# Mutating a minibinder against archemetzincin

Target, bacterial archemetzincin: MTPRVVEIVPLNISDKDLMSAIAAEITRIFPFQCRVGATERLPAELLDEKRGQYHATRILEHLAASDRTSFRVLGVTTLDIFTPILRYVFGEAMLEGRAALVSTYRLSTAPSGDDSPSNRSVFVSRVLKECIHELSHTFGLTHCDDPACVMAASLDMTHIDAKSTQLCYYCRIMLKDELNKN

Starting minibinder: MKSNNFGLYSNGGDIDYDVDEFLEEEFGDEEEIIELIEKALEVLEDGKNGEATKEEMEEIIEELEELMEETKNPLFKNVAEIIIFALKDVIKKR

Co-folded model of the target and the binder:
């Protein structure tokens, strides 16, 4: 029996420490092995040139259509993404599907480029929250009304910063139920 | 046989009210979906400006939820969820 593996696919991103942090957090929260795959570049034809952004749903379809053996695929990119009718998204996922996607583009603390430990820590925290959020959708979890739950929807950075990476009690029970059905 | 075997969930900000090209391209001949999305965005904008009542926003939420149950289009379901969340946020802040 092959263990269920979550694969992280870095897309146009070379931050190896970030990928390791994401893998560690996934392993801490979910009962799956997690590995970081080879870095890929998004096909240029997926770029919406008028917006200067990539269509998140098309990236998800690209990830899901691959010949990967992984149980789930989490794409992580530095490139800006959108889905209609949002001018941008932090991420998008297939509910009960194979693929989730996170963009770090809008999660940085500022264009200042300040790499201080506190700015880096905030950035990594935001990325971890969004990664757990989108991956949880692939297991069947929907948005939560508890604003501190990782599954709360986020319209902006204020919402993300108010959350933790933790599923609330209700969402933890839902996750257990969804995973036991499989 | 369905064209989509999954739902979509998005997490992000800023609603783009200039969506005519998107609606035509993605929903094509699904006039009911296009009309409801356009109506819902108008009510949402009016709600943000204090020009729509709580009752008007709640009515749109119900219409969106009803069509979500009837449609097989996962893109519509995702768009509807985004608008519903935004409407509820406006209502809560009142």

Every structure and effect reported here was predicted by computer rather than measured.

## Gly7Leu/Gly13Glu

Gly7Leu/Gly13Glu made the starting design bind worse in the prediction. Binder Gly7 and Gly13 had formed backbone hydrogen bonds with target Leu95 and Tyr88, respectively. In a shifted pose, Leu7 lay against target His137 and Thr142 and took over binder Tyr9's backbone bond to target Ala93, while Glu13 only grazed Tyr88. The binder's strand had apparently slipped out of register.

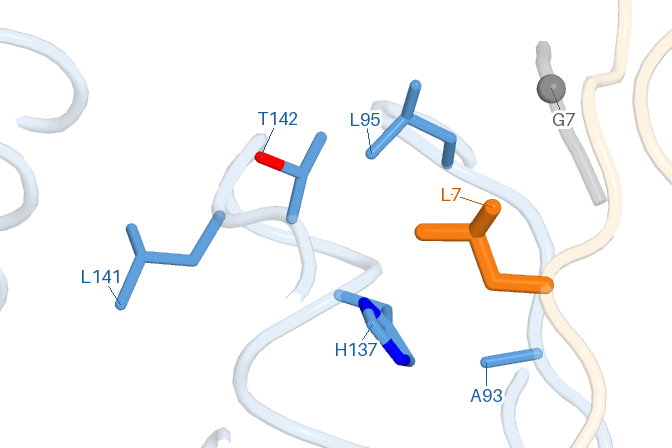
Gly7Leu near target Ala93, His137 and Thr142 (blue), with the old side chain gray, the new one orange and the old binder laid onto the new pose. In every panel, a dashed line is a polar contact in that particular model; the text follows the consensus of the predictions, so the two can differ.

## Tyr9Met/Ser10Thr/Asn11Ser/Ile15Pro

Tyr9Met/Ser10Thr/Asn11Ser/Ile15Pro appeared detrimental to predicted binding. Along the binder's strand, Met9 preserved tyrosine's contacts and Thr10 added target Val89. Ser11, however, lost asparagine's packing against target Glu130, His133 and Ser154, and in the following loop Pro15 scarcely reached target Ile85 or Arg87. These losses probably outweighed the gain.

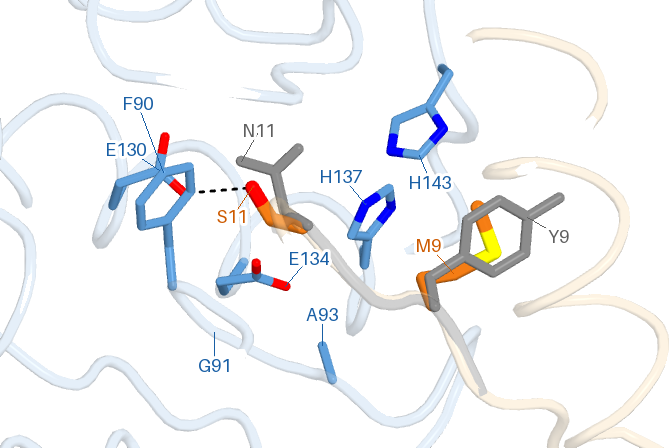
Asn11Ser and Tyr9Met near target Glu130, His137 and His143.

## Ser10Thr/Ile15Glu

With Ser10Thr/Ile15Glu swapped in, the design ended up a far weaker predicted binder. The pose moved, binder Thr10 met target Leu86 instead of bonding to Glu92, and Glu15 abandoned target Ile85. A charge plausibly suited that hydrophobic spot poorly, although neither mutation was tested alone.

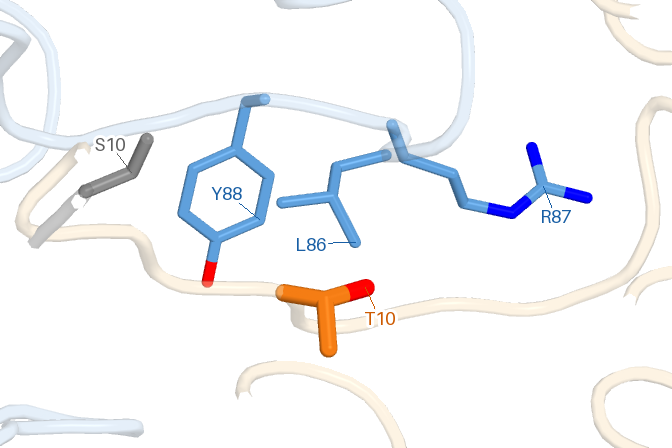
Ser10Thr near target Leu86, Arg87 and Tyr88, with the old binder laid onto the new pose.

## Tyr9Glu/Phe85Tyr

Relative to the best design so far, still the starting one, Tyr9Glu/Phe85Tyr made the modelled interaction neither stronger nor weaker. Binder Glu9 kept the backbone bond to target Ala93 but lost packing against Thr142 and His143. On the binder's fourth helix, Tyr85 added a hydrogen bond to the backbone of target Ala153, possibly compensating.

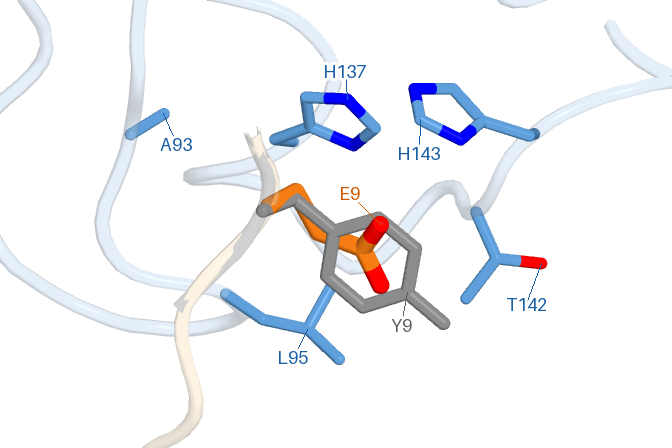
Tyr9Glu near target Ala93, Leu95 and His137.

## Phe6Tyr

In the calculations, Phe6Tyr appeared neutral. Either ring at this binder loop position rested against target Met94, and the added hydroxyl found no hydrogen-bond partner on the target.

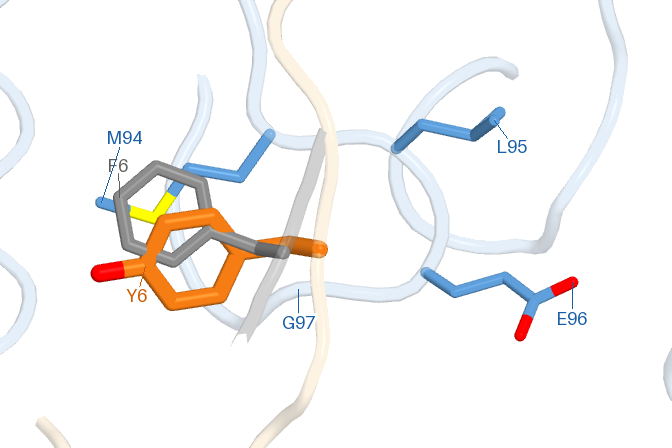
Phe6Tyr near target Met94 and Leu95.

## Leu8His/Gly13Asp/Ile15Val/Phe85Tyr

Leu8His/Gly13Asp/Ile15Val/Phe85Tyr yielded a looser predicted binder. Binder His8 traded packing against target Thr57 for a hydrogen bond to Glu92, while Asp13 had no lasting contact. Val15 still touched target Ile85, and Tyr85 again bonded to target Ala153. The pose shifted and backbone bonds to target Ala93 and Leu95 disappeared, suggesting that the new bonds could not replace strand pairing.

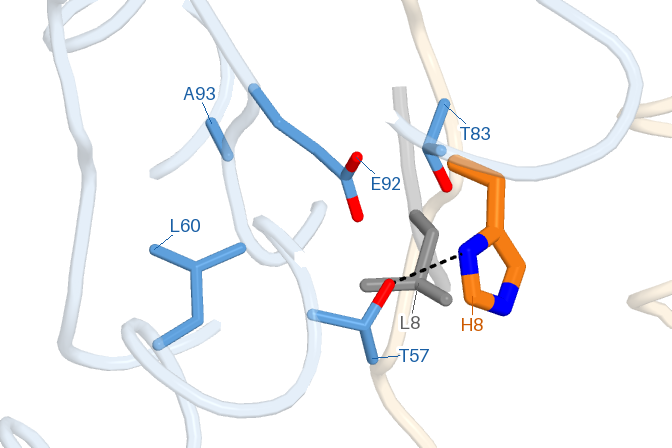
Leu8His near target Thr57 and Glu92.

## Gly7Leu/Tyr9Lys/Gly12Val/Asp14Val

Gly7Leu/Tyr9Lys/Gly12Val/Asp14Val was predicted to make the design bind worse. Binder Val12 gained packing against target Leu86 and Leu155, but Val14 lost target Tyr88. As the binder moved, Leu7 and Lys9 gave up the backbone bonds to target Leu95 and Ala93. Disturbed pairing was again a likely cause.

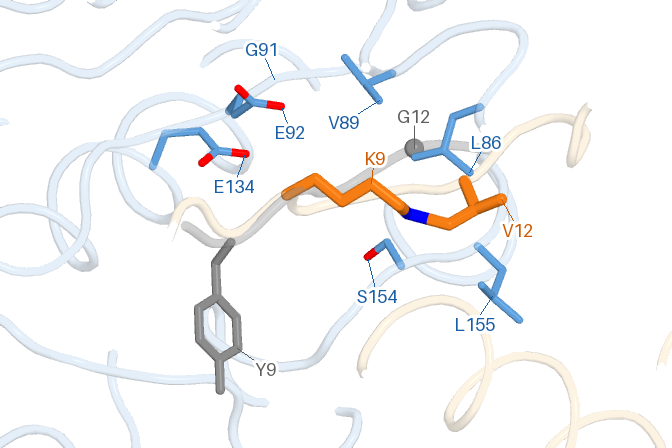
Tyr9Lys and Gly12Val near target Leu86, Glu92 and Leu155, with the old binder laid onto the new pose.

## Asp14Thr

Asp14Thr appeared inconsequential for computed binding. Binder Thr14 retained the backbone bond to target Arg87 but no longer packed against Arg87 or Tyr88, so that packing seemed dispensable.

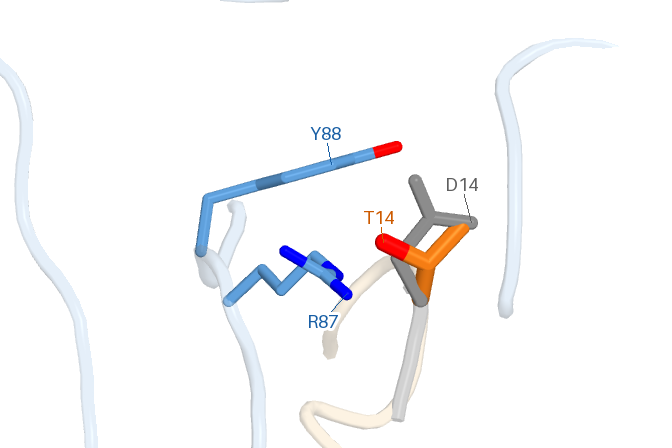
Asp14Thr beside target Arg87 and Tyr88.

## Phe6Tyr/Asp16Glu

With Phe6Tyr/Asp16Glu swapped in, the variant was expected to bind much like the starting design. Binder Tyr6 left target Met94, but Glu16 preserved the salt bridge to target Arg51 and the backbone bond to Ile85. The loop apparently accommodated the longer acid.

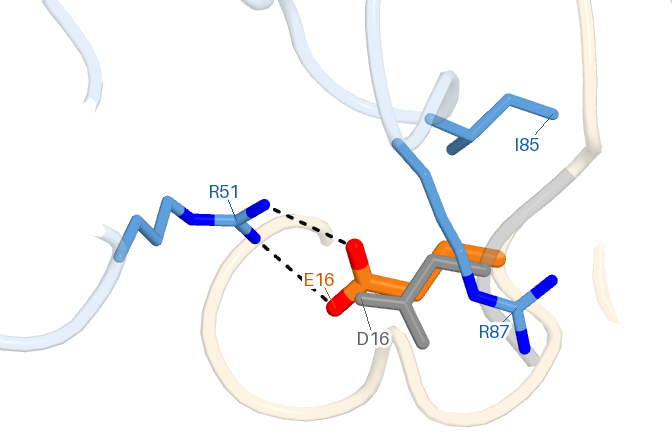
Asp16Glu near target Arg51, Ile85 and Arg87.

## Asp14Glu/Phe22Trp

Relative to the starting design, Asp14Glu/Phe22Trp made the predicted interaction stronger, and both mutations were carried forward. Binder Glu14 stayed against target Arg87, and Trp22 covered target Pro84 and Ile85 as phenylalanine had. A broader ring on this hydrophobic patch or a longer acid beside arginine might have helped, but the contacts showed no clear gain.

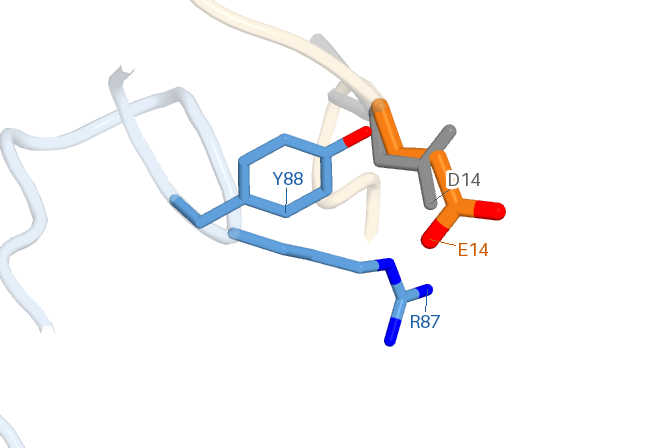
Asp14Glu beside target Arg87 and Tyr88.

## Glu14Lys/Asp16Glu

In the modelling, Glu14Lys/Asp16Glu appeared to compromise binding. Binder Lys14 stopped packing against target Arg87, and Glu16 kept a salt bridge to Arg87 but lost the one to target Arg51. Since Glu16 had been tolerated earlier, repulsion between lysine and arginine was the likelier, though unproven, cause.

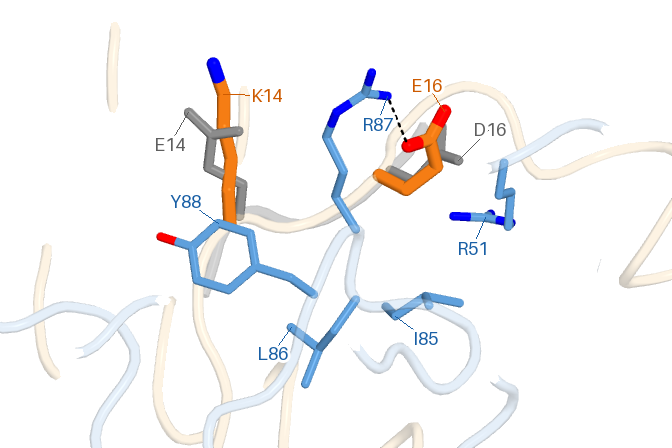
Glu14Lys/Asp16Glu near target Arg51 and Arg87.

## Trp22Tyr

Trp22Tyr yielded a binder computed to be about equivalent to the best design so far. Binder Tyr22 gave up target Ile85 but kept Pro84, reached Phe82 and hydrogen-bonded to Arg51. Binder Glu26 also gained polar contacts with target His55 and Arg58. The exchange seemed even, and tryptophan stayed.

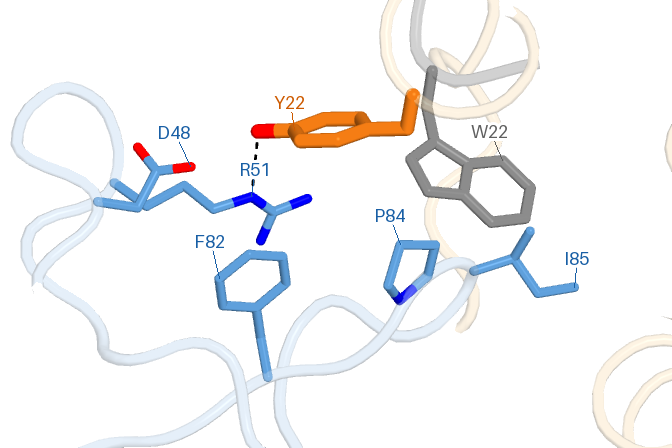
Trp22Tyr near target Arg51, Phe82 and Pro84.

## Asp16Asn

Asp16Asn made the design bind better in the prediction and was kept. Binder Asn16 surrendered the salt bridges to target Arg51 and Arg87, but bonded to the backbone of Pro84 and packed against Ile85. An amide can donate a hydrogen bond to a backbone carbonyl, which a carboxylate cannot, and this may explain the gain. Around target Ile85, binder Leu41 also replaced binder Ile82 and Ile83.

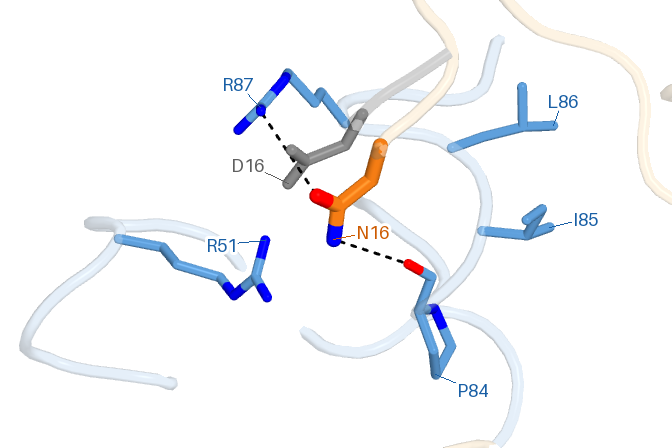
Asp16Asn near target Pro84, Ile85 and Arg87.

## Gly13Tyr/Glu14Arg

Gly13Tyr/Glu14Arg appeared severely detrimental to predicted binding. Binder Tyr13 packed against target Leu86, Val89 and Leu155, but its backbone bond moved from Tyr88 to Leu155. Arg14 forfeited glutamate's salt bridge to target Arg87. Altered pairing and neighbouring positive charges probably cost more than the packing returned.

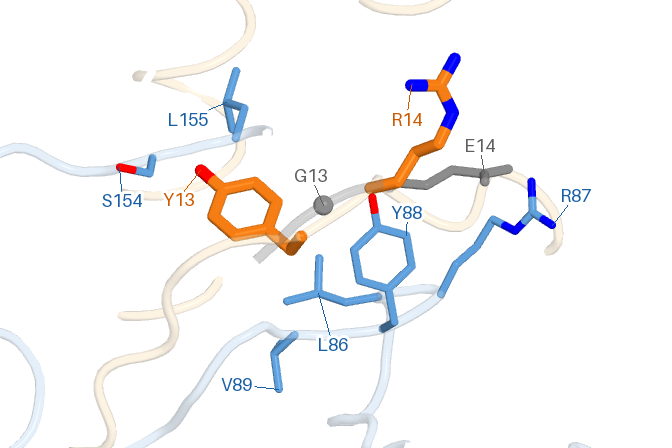
Gly13Tyr/Glu14Arg near target Arg87, Tyr88 and Leu155.

## Gly7Leu/Asn11Asp

With Gly7Leu/Asn11Asp swapped in, the variant ended up a stronger predicted binder and became the best design so far. This time binder Leu7 kept the backbone bond to target Leu95 and added hydrophobic packing there. Asp11 stayed paired with target Phe90 and Gly91 while exchanging hydrogen bonds to Glu130 and Ser154 for bonds to His133 and His143. Either mutation could have driven the gain, despite the like charge of target Glu134 near Asp11.

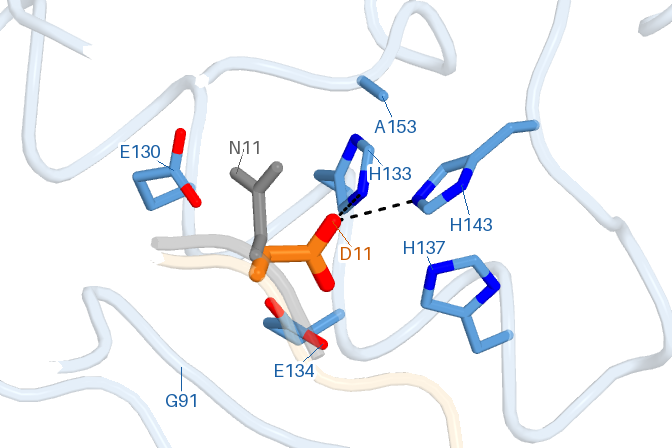
Asn11Asp near target His133, Glu134 and His143.

## Phe6Tyr/Gly12Phe/Asn16Tyr/Leu41Phe

Relative to the best design so far, Phe6Tyr/Gly12Phe/Asn16Tyr/Leu41Phe made the modelled interaction far weaker. Binder Tyr6 and Phe41 kept their predecessors' partners. Phe12 pressed against target His143, Ala153 and Leu155, while neighbouring binder Asp11 lost its bond to target His133. Tyr16 lacked asparagine's bond to target Pro84. Crowding beside the strand and the missing amide were both plausible causes.

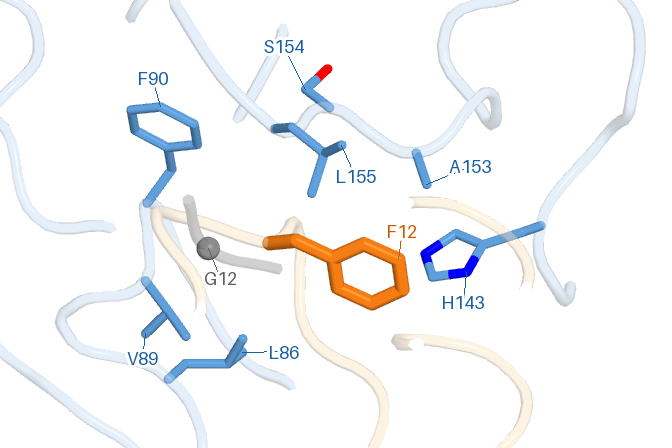
Gly12Phe near target His143, Ala153 and Leu155.

## Phe6Tyr/Ser10Thr/Ile15Phe/Val79Tyr

In the calculations, Phe6Tyr/Ser10Thr/Ile15Phe/Val79Tyr appeared to boost binding, and all four mutations were kept. Binder Thr10 added packing against target Val89 while still bonding to Glu92. Phe15 settled against target Ile85 and Leu86, which isoleucine had by then only brushed. Tyr6 and Tyr79 retained target Met94 and Ile85, respectively, and binder Asp18 gained a salt bridge to target Arg87. Fuller hydrophobic coverage probably helped, though no single mutation could be credited.

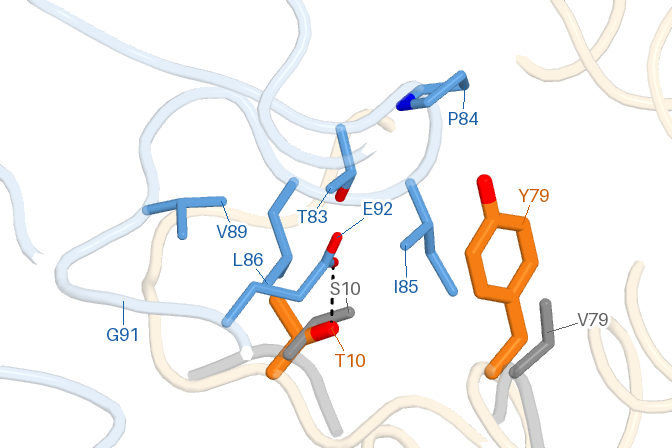
Ser10Thr and Val79Tyr near target Ile85, Val89 and Glu92.

## Trp22Phe

Trp22Phe, applied to this design, yielded a far looser predicted binder. Binder Phe22 touched target Arg51 and Pro84 but left Ile85, and binder Gly13 and Asn16 lost hydrogen bonds to target Arg87. Tyrosine had earlier left Ile85 without penalty, so the difference may have lain in phenylalanine's lack of a compensating hydrogen bond, or in the changed surroundings.

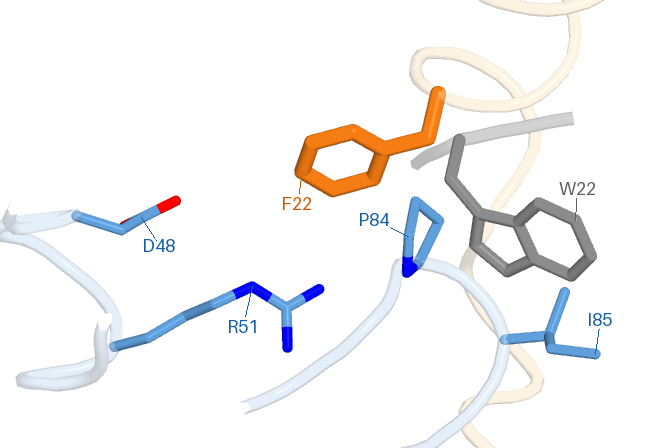
Trp22Phe near target Arg51, Pro84 and Ile85.

## The resulting design

The best design overall carried Phe6Tyr/Gly7Leu/Ser10Thr/Asn11Asp/Asp14Glu/Ile15Phe/Asp16Asn/Phe22Trp/Val79Tyr. It was predicted to bind far better than the start, with a confidently modelled interface.

Final sequence: MKSNNYLLYTDGGEFNYDVDEWLEEEFGDEEEIIELIEKALEVLEDGKNGEATKEEMEEIIEELEELMEETKNPLFKNYAEIIIFALKDVIKKR

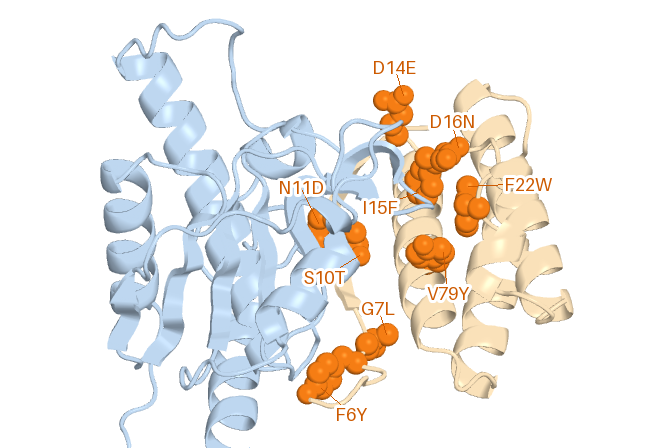
The whole final complex, with the target pale blue, the binder pale orange and side chains that differ from the start as orange spheres.

## What this target wants from a binder

The predictions favored an extended binder segment, positions 7 to 16, whose backbone paired with the target between Ile85 and Leu95. Every variant that shifted this pose fared worse. The favored side chains, which arrived in combinations, were leucine at 7 against target Leu95, threonine at 10 against target Val89 and Glu92, and aspartate at 11 toward target His133 and His143. Binder Tyr9 and Phe85 supplied flanking contacts but tolerated joint replacement.

At the hydrophobic patch of target Pro84, Ile85 and Leu86, the predictions favored aromatic binder residues at 15, 22 and 79. The evidence was clearest at 22, where tryptophan was matched by tyrosine in one setting and far surpassed phenylalanine in another. Near target Arg87, they favored an acidic or small polar residue at binder position 14, and asparagine over aspartate at 16.

The changes to avoid, all seen only alongside other mutations, were side chains replacing binder Gly12 or Gly13, positive charge at 14, and glutamate or proline at 15. Added packing did not improve predicted binding when the backbone pairing was displaced.